Replacements in a nanobody designed against a bacterial thioredoxin

The starting design is a 117-residue nanobody (VHH), modelled with its CDR2 and CDR3 loops and part of its framework against thioredoxin from Chitinophaga skermanii. All structures and binding outcomes here are computational estimates, and none has been measured.

Target sequence: MIFVTSDNRFESDVLYVDKLVLVDVVAEWCRPCKEMRPIMEELAKTFAGKLIVGLIDLDSNPKTAKHYKIHSIPTFLLFKNGKLVEKIVGAHPMAEFVKHIEKHGSV

Starting binder sequence: QVQLQESGGGLVQPGGSLRLSCAASGSDVSLYVVGWYRQAPGKQREPVAISLPDGSTKYAEPVKGRFTISRDNAQNKVYLQMNSLKPEDTAVYYCWLHDEYTGEISWGQGTQVTVSS

Predicted structure:
Amino acid sequence: MIFVTSDNRFESDVLYVDKLVLVDVVAEWCRPCKEMRPIMEELAKTFAGKLIVGLIDLDSNPKTAKHYKIHSIPTFLLFKNGKLVEKIVGAHPMAEFVKHIEKHGSV
Amino acid sequence: QVQLQESGGGLVQPGGSLRLSCAASGSDVSLYVVGWYRQAPGKQREPVAISLPDGSTKYAEPVKGRFTISRDNAQNKVYLQMNSLKPEDTAVYYCWLHDEYTGEISWGQGTQVTVSS
């Protein structure tokens, strides 16, 4: 299950979570972002109980985009205990995300 | 490295028209998602018009029917035709590109549009 977050909800949805949180930064006009959605859903399923996967729209959430200096989409922000531990720029195969998640996977 | 330069902004009366131009260098605009954002003083930057490489376009609701985005691939330019301008359209207008392969977004420096009654 992929949740949708926003500038107003980011703190509670992402930062105050005691699991790994992977946030997919996207926009409606971004075709590679849409192509990555099945991989994000598979990651949420594969790592259920350990990883929460979220989505934030760049255009409607400029405060979060500015704060994390989002200059490319898709961009994926991996948080552990409220701290950004990985910033993954661009589309990647699922194996690349699995590597990052397992690197930080003890909670 | 893609560089973008906007032009065509200025002061215009309500009901008037302007055509913004965006010249790109360092890459071929035909390969990119291109568009225009605007930012009014004290407000967040917002999308205005988007053109996809397949020729499809999208417009923000407040500008539908009044603004038209277009491309001139031969001159490597993107245009925004703005008709029936309103004071609410006053903003700095930014041209941008999105490279679908790298994910990168490139921005121009912006051009001021002022619609004054």

Numbering runs sequentially along each chain, without an antibody scheme. The binder's Ile50 in CDR2 and Trp96, His98 and Ile105 in CDR3 gather around target Trp29. The backbones of binder Gly103 and Ile105 hydrogen-bond to those of target Ile73 and His71, respectively. Salt bridges join binder Glu100 to target Arg31 and binder Lys58 to target Glu28, while Lys58 also lies near the target's like-charged Lys34. In the binder's framework, Tyr37 and Pro47 meet target Asp59, and Gln44 rests on target Pro62.

Each round makes one replacement in the parent, meaning the best binder design so far.

1. Is the version with histidine 98 changed to isoleucine a better binder than the parent? Result: No, it is predicted to be far poorer. In the parent, His98 lies against target Trp29 and Ile73 and hydrogen-bonds to the Ile73 backbone. Isoleucine has neither the flat ring nor its polar nitrogens. The variant cannot be placed reliably on the target, so which loss matters remains open.

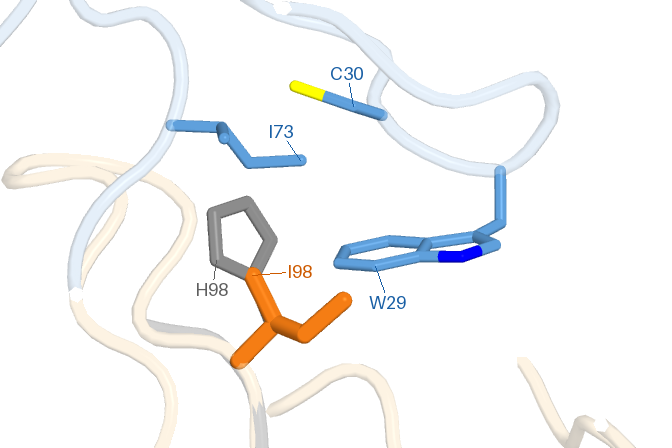
Histidine 98 (gray) to isoleucine (orange), overlaid on the parent's pose, with target Trp29, Cys30 and Ile73 (blue). Dashes in these pictures mark polar contacts in a single prediction; the text goes by what most predictions agree on, which may be fewer bonds.

2. How does the aspartate 54 to leucine variant bind compared with the parent? Result: It is predicted to bind much more weakly. Asp54, in CDR2, only grazes target Arg31, and the variant has no dependable docking position. Losing a negative charge near that arginine may matter, but so faint a contact does not explain so large a drop.

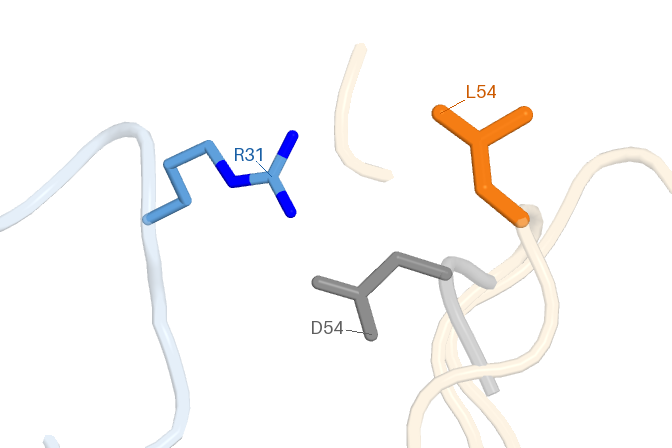
Aspartate 54 to leucine, beside target Arg31.

3. Does changing isoleucine 105 to valine make a better or a worse binder? Result: A far worse one, by prediction. Ile105 leans on target Trp29 while its backbone pairs with target His71. No convincing complex emerges with valine, which is similarly branched and hydrophobic but one carbon smaller, suggesting that the full reach of isoleucine is needed.

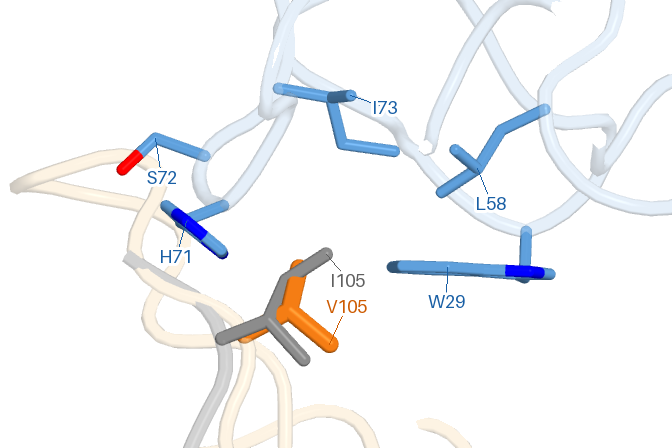
Isoleucine 105 to valine, with target Trp29, Leu58, His71 and Ile73.

4. Is there any binding benefit from changing tryptophan 96 to proline? Result: None; it is a predicted liability. Trp96 sets its broad ring against target Trp29, whereas the variant's placement is uncertain. Proline removes that aromatic surface and may also distort the backbone at the base of CDR3.

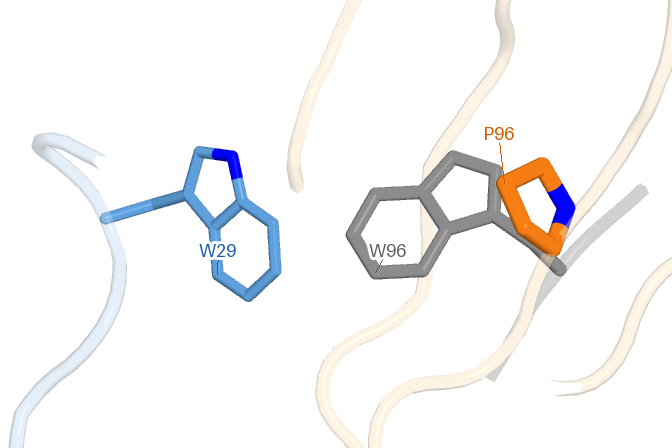
Tryptophan 96 to proline, next to target Trp29.

5. Does the glutamate 100 to serine version bind better than the parent? Result: No, its computed binding is far poorer. Glu100, in CDR3, forms a salt bridge with target Arg31 and rests against target Pro32. The variant finds no clear position on the target, plausibly because serine is uncharged and too short to take over either role.

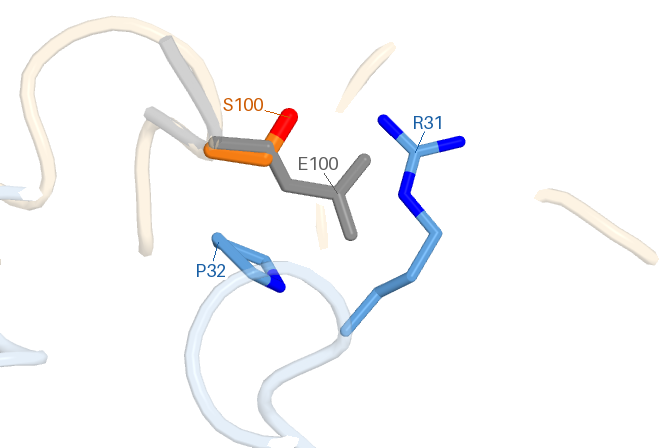
Glutamate 100 to serine, with target Arg31 and Pro32.

6. How does binding compare with the parent's after changing isoleucine 105 to glutamine? Result: It is expected to be much weaker. Glutamine could in principle keep the backbone bond to target His71, but it would put a polar amide where isoleucine meets target Trp29, and no trustworthy arrangement is found. Together with valine, this suggests that both shape and hydrophobicity count here.

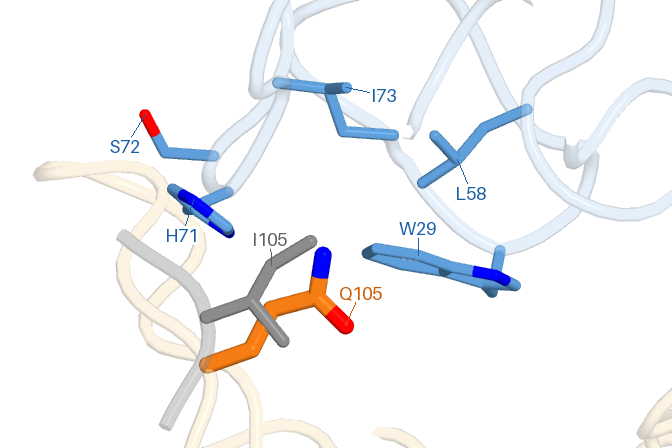
Isoleucine 105 to glutamine, with target Trp29, Leu58, His71 and Ile73.

7. Is the binder better or worse for changing leucine 52 to valine? Result: Worse, in the prediction. Leu52, in CDR2, just brushes target Trp29, and the shorter valine keeps no consistent contact with the target. Binder Lys58 also ceases to lie near target Lys34, but any relief from repulsion seems insufficient. Even light coverage of the target's tryptophan may be useful.

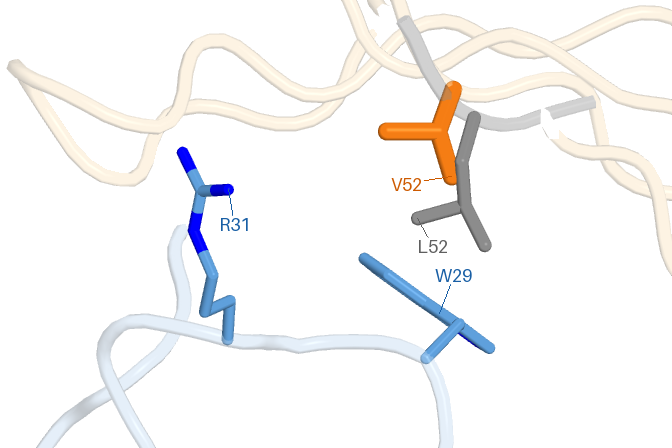
Leucine 52 to valine, with target Trp29 and Arg31.

8. Does binding gain anything from changing histidine 98 to valine? Result: Nothing; the predicted cost is large. Where His98 meets target Trp29 and Ile73, valine offers only a small branched group, and the variant gives no credible bound structure. As with isoleucine, hydrophobicity alone appears unable to stand in for the ring.

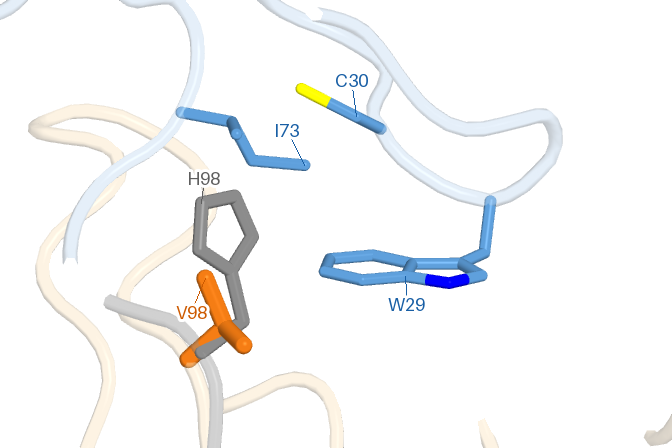
Histidine 98 to valine, overlaid on the parent's pose, with target Trp29, Cys30 and Ile73.

9. Is the glycine 103 to asparagine version a better binder than the parent? Result: No, it is modelled as a poorer one. Asn103 keeps glycine's backbone bond to target Ile73, adds packing against target Ile73, Pro74 and Gly90, and hydrogen-bonds to the backbone of target Ala91. Binder Lys58 again parts from target Lys34. These contacts do not explain the decline, though stripping water from an amide on a largely nonpolar patch may be costly.

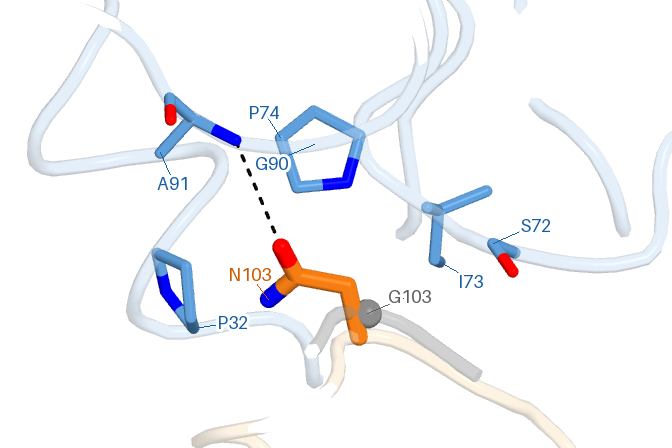
Glycine 103 to asparagine, with target Ile73, Pro74, Gly90 and Ala91.

10. How does the glutamate 104 to lysine variant bind relative to the parent? Result: It is predicted to bind about as the parent does. Either residue at this CDR3 position makes only glancing contact with target His71 and Ser72, which probably explains why reversing the charge matters so little. The starting design remains the parent.

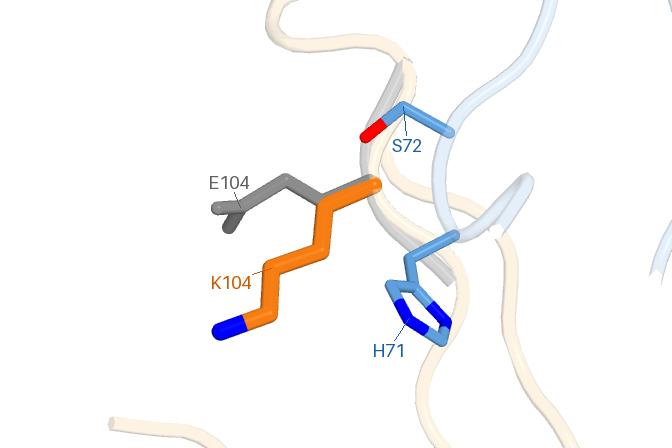
Glutamate 104 to lysine, beside target His71 and Ser72.

11. Does changing glycine 103 to proline give a better or a worse binder? Result: A much worse one, as computed. Gly103 pairs with the backbone of target Ile73, while the proline variant cannot be docked with any certainty. Proline lacks a backbone amide hydrogen and restricts the loop's shape, either of which could disrupt that pairing.

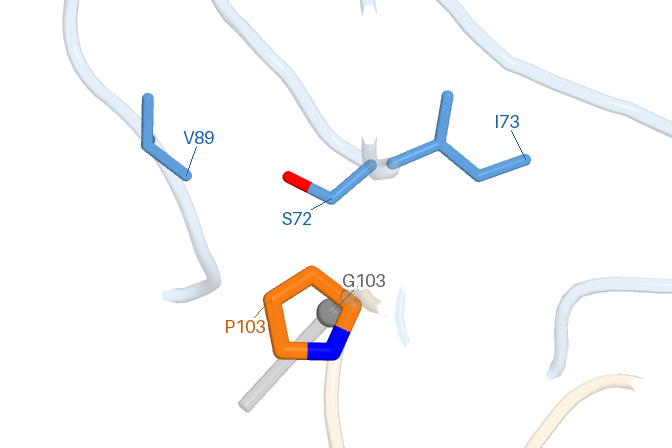
Glycine 103 to proline, with target Ser72, Ile73 and Val89.

12. Is any binding advantage gained by changing glutamate 100 to tyrosine? Result: None; it is a severe predicted liability. Tyrosine has ample surface to offer target Pro32, but cannot reproduce glutamate's salt bridge with target Arg31. The variant's binding position is unresolved, and its shared fate with serine points toward the missing charge.

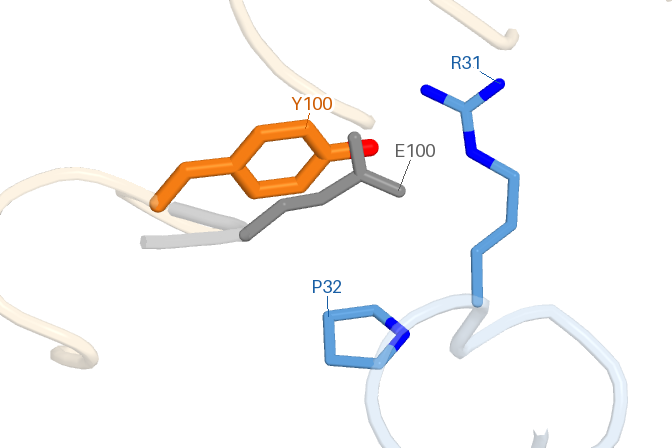
Glutamate 100 to tyrosine, overlaid on the parent's pose, with target Arg31 and Pro32.

13. Does the histidine 98 to glutamine version bind better than the parent? Result: No, it is expected to be a far poorer binder. Glutamine can often mimic histidine's hydrogen bonding, yet no reliable complex results. This suggests that the ring's fit against target Trp29 and Ile73 matters more than its bond to the Ile73 backbone.

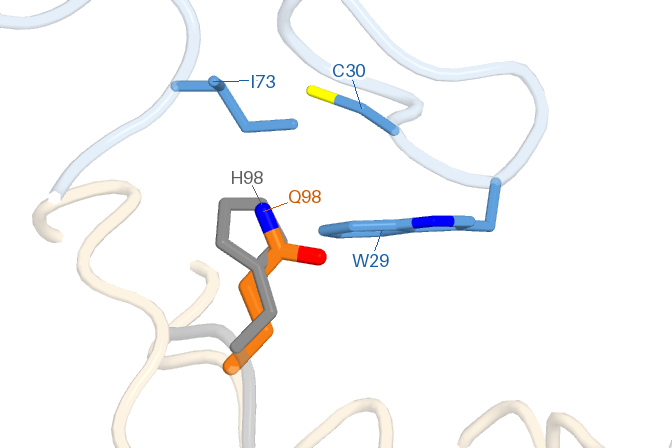
Histidine 98 to glutamine, overlaid on the parent's pose, with target Trp29, Cys30 and Ile73.

14. How does the histidine 98 to phenylalanine variant bind compared with the parent? Result: It is predicted to bind more tightly, and becomes the new parent. Phe98 gives up the hydrogen bond but stays against target Trp29 and Ile73 and also reaches target Cys30 and Pro32. Elsewhere, binder Gln44 gains contact with target Lys63, binder Lys58 leaves the vicinity of target Lys34, and binder Glu100 no longer rests on target Pro32. A preference for a flat aromatic ring in this nonpolar recess would account for every replacement tried at position 98.

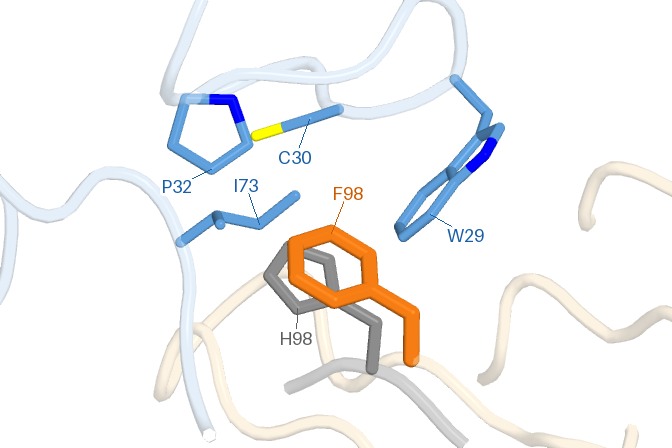
Histidine 98 to phenylalanine, with target Trp29, Cys30, Pro32 and Ile73.

15. Does changing glutamate 104 to glycine turn this parent into a better or a worse binder? Result: A worse one, by prediction. Both residues merely skim target His71 and Ser72, and binder Ile105 even gains contact with that serine, so the contacts offer no clear cause. Glycine may loosen the stretch of CDR3 that pairs with the target's backbone.

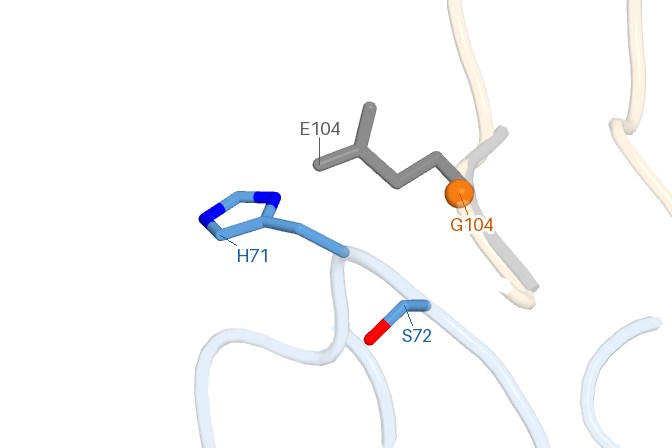
Glutamate 104 to glycine, beside target His71 and Ser72.

16. Is there any binding benefit from changing glutamate 100 to tryptophan? Result: None; computed binding falls sharply. In this parent, Glu100 contributes its salt bridge with target Arg31, and the tryptophan variant has no well-defined placement. Small and large neutral side chains now fare alike, strengthening the inference that negative charge is needed.

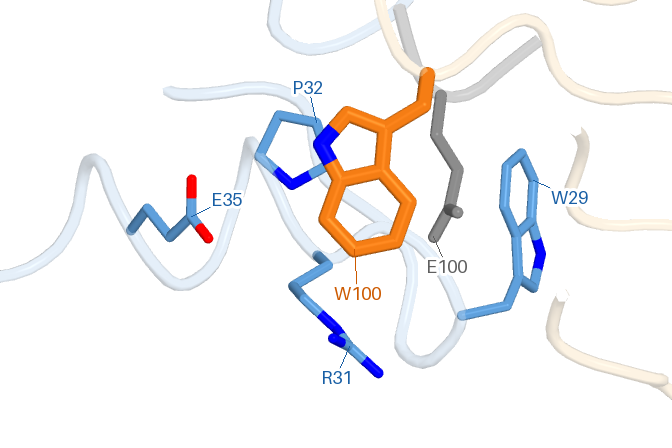
Glutamate 100 to tryptophan, with target Trp29, Arg31, Pro32 and Glu35.

17. Is the glycine 103 to phenylalanine version a better binder than the parent? Result: Yes, it is predicted to be better, and Phe103 is carried forward alongside Phe98. The backbone bond to target Ile73 survives, and the new ring covers target Pro32, Gly90 and Ala91. Binder Glu100 also regains its contact with target Pro32. The ring probably suits this largely nonpolar patch because it adds packing without burying a polar group, as asparagine would.

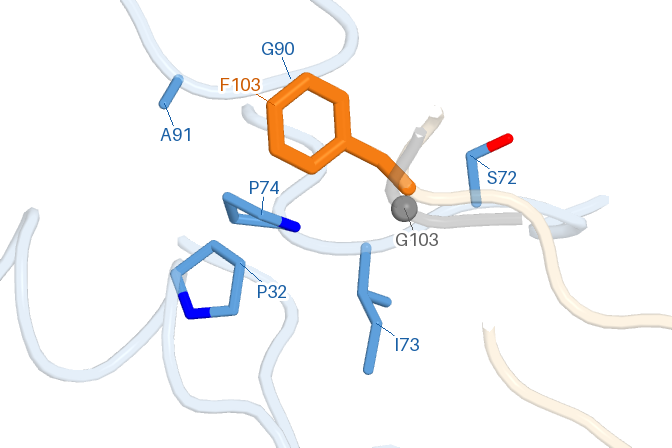
Glycine 103 to phenylalanine, with target Pro32, Ile73, Gly90 and Ala91.

18. How does binding compare with the parent's after changing phenylalanine 103 to leucine? Result: It is modelled as weaker, so Phe103 stays. Leu103 keeps the backbone bond to target Ile73 and the packing against target Pro32 and Gly90. It trades target Ala91 for Pro74, and its backbone gains a hydrogen bond to target Ser72. However, binder Glu100 loses its salbridge with target Arg31. That loss, the absence of a flat ring, or both may be responsible.

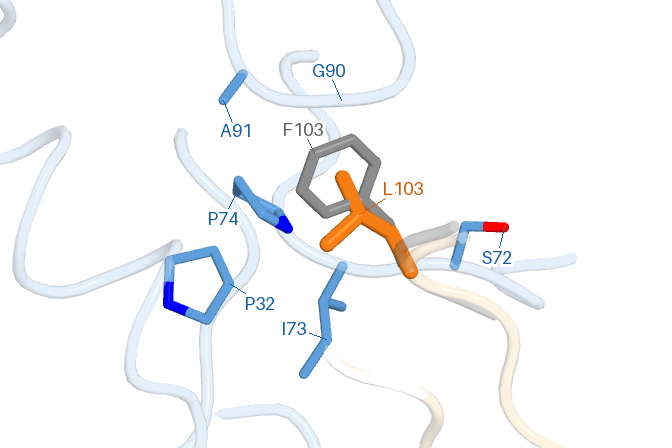
Phenylalanine 103 to leucine, with target Pro32, Ser72, Ile73, Pro74, Gly90 and Ala91.

19. Does changing glutamate 104 to leucine make a better or a worse binder? Result: Neither; predicted binding stays comparable, and the parent is kept. Like glutamate, leucine hardly engages target His71 and Ser72. Acidic, basic and nonpolar residues all serve here while glycine does less well, suggesting that this position mainly supports the loop's shape.

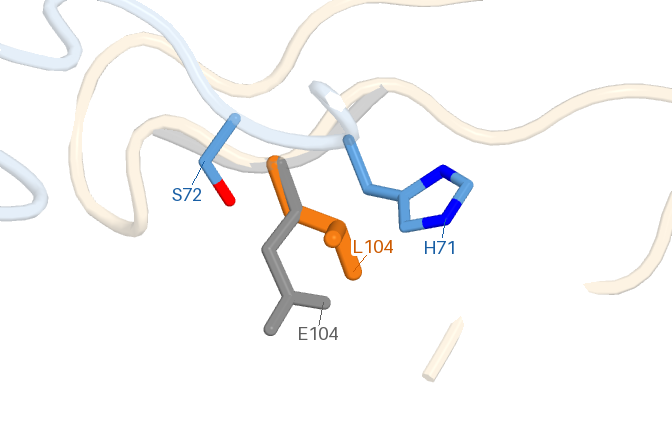
Glutamate 104 to leucine, beside target His71 and Ser72.

The best design overall carries histidine 98 to phenylalanine and glycine 103 to phenylalanine. It is predicted to bind far better than the starting design, with moderate confidence in the modelled interface.

Final binder sequence: QVQLQESGGGLVQPGGSLRLSCAASGSDVSLYVVGWYRQAPGKQREPVAISLPDGSTKYAEPVKGRFTISRDNAQNKVYLQMNSLKPEDTAVYYCWLFDEYTFEISWGQGTQVTVSS

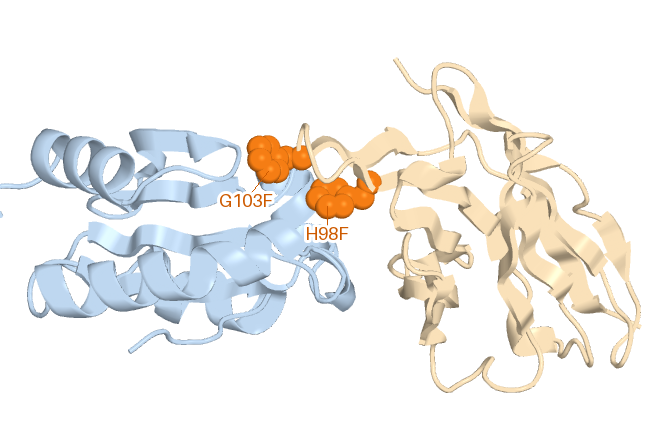
The whole final complex, with the target pale blue, the binder pale orange and the replaced side chains, Phe98 and Phe103, as orange spheres.

The predictions favor a binder that surrounds target Trp29 with closely fitting nonpolar side chains, here Val33, Ile50, Trp96, Phe98 and Ile105. They favor phenylalanine at binder position 98, spanning target Trp29, Cys30, Pro32 and Ile73, and again at 103, covering target Pro32, Gly90 and Ala91. Binder position 100 does best with a negative charge facing target Arg31, while the backbones at 103 and 105 stay paired with target Ile73 and His71. Binder Lys58 and Gln44 add contacts with target Glu28 and with target Pro62 and Lys63, respectively, though no round replaces them.

On the binder, the predictions argue against nonaromatic residues at 98, neutral ones at 100, a smaller or polar one at 105, and proline at 96 or 103. Asparagine and leucine at 103 each fall short of their parents despite making new hydrogen bonds. Leu52 and Asp54 appear worth keeping even though their contacts are faint, and position 104 tolerates varied side chains, with glycine the one to avoid.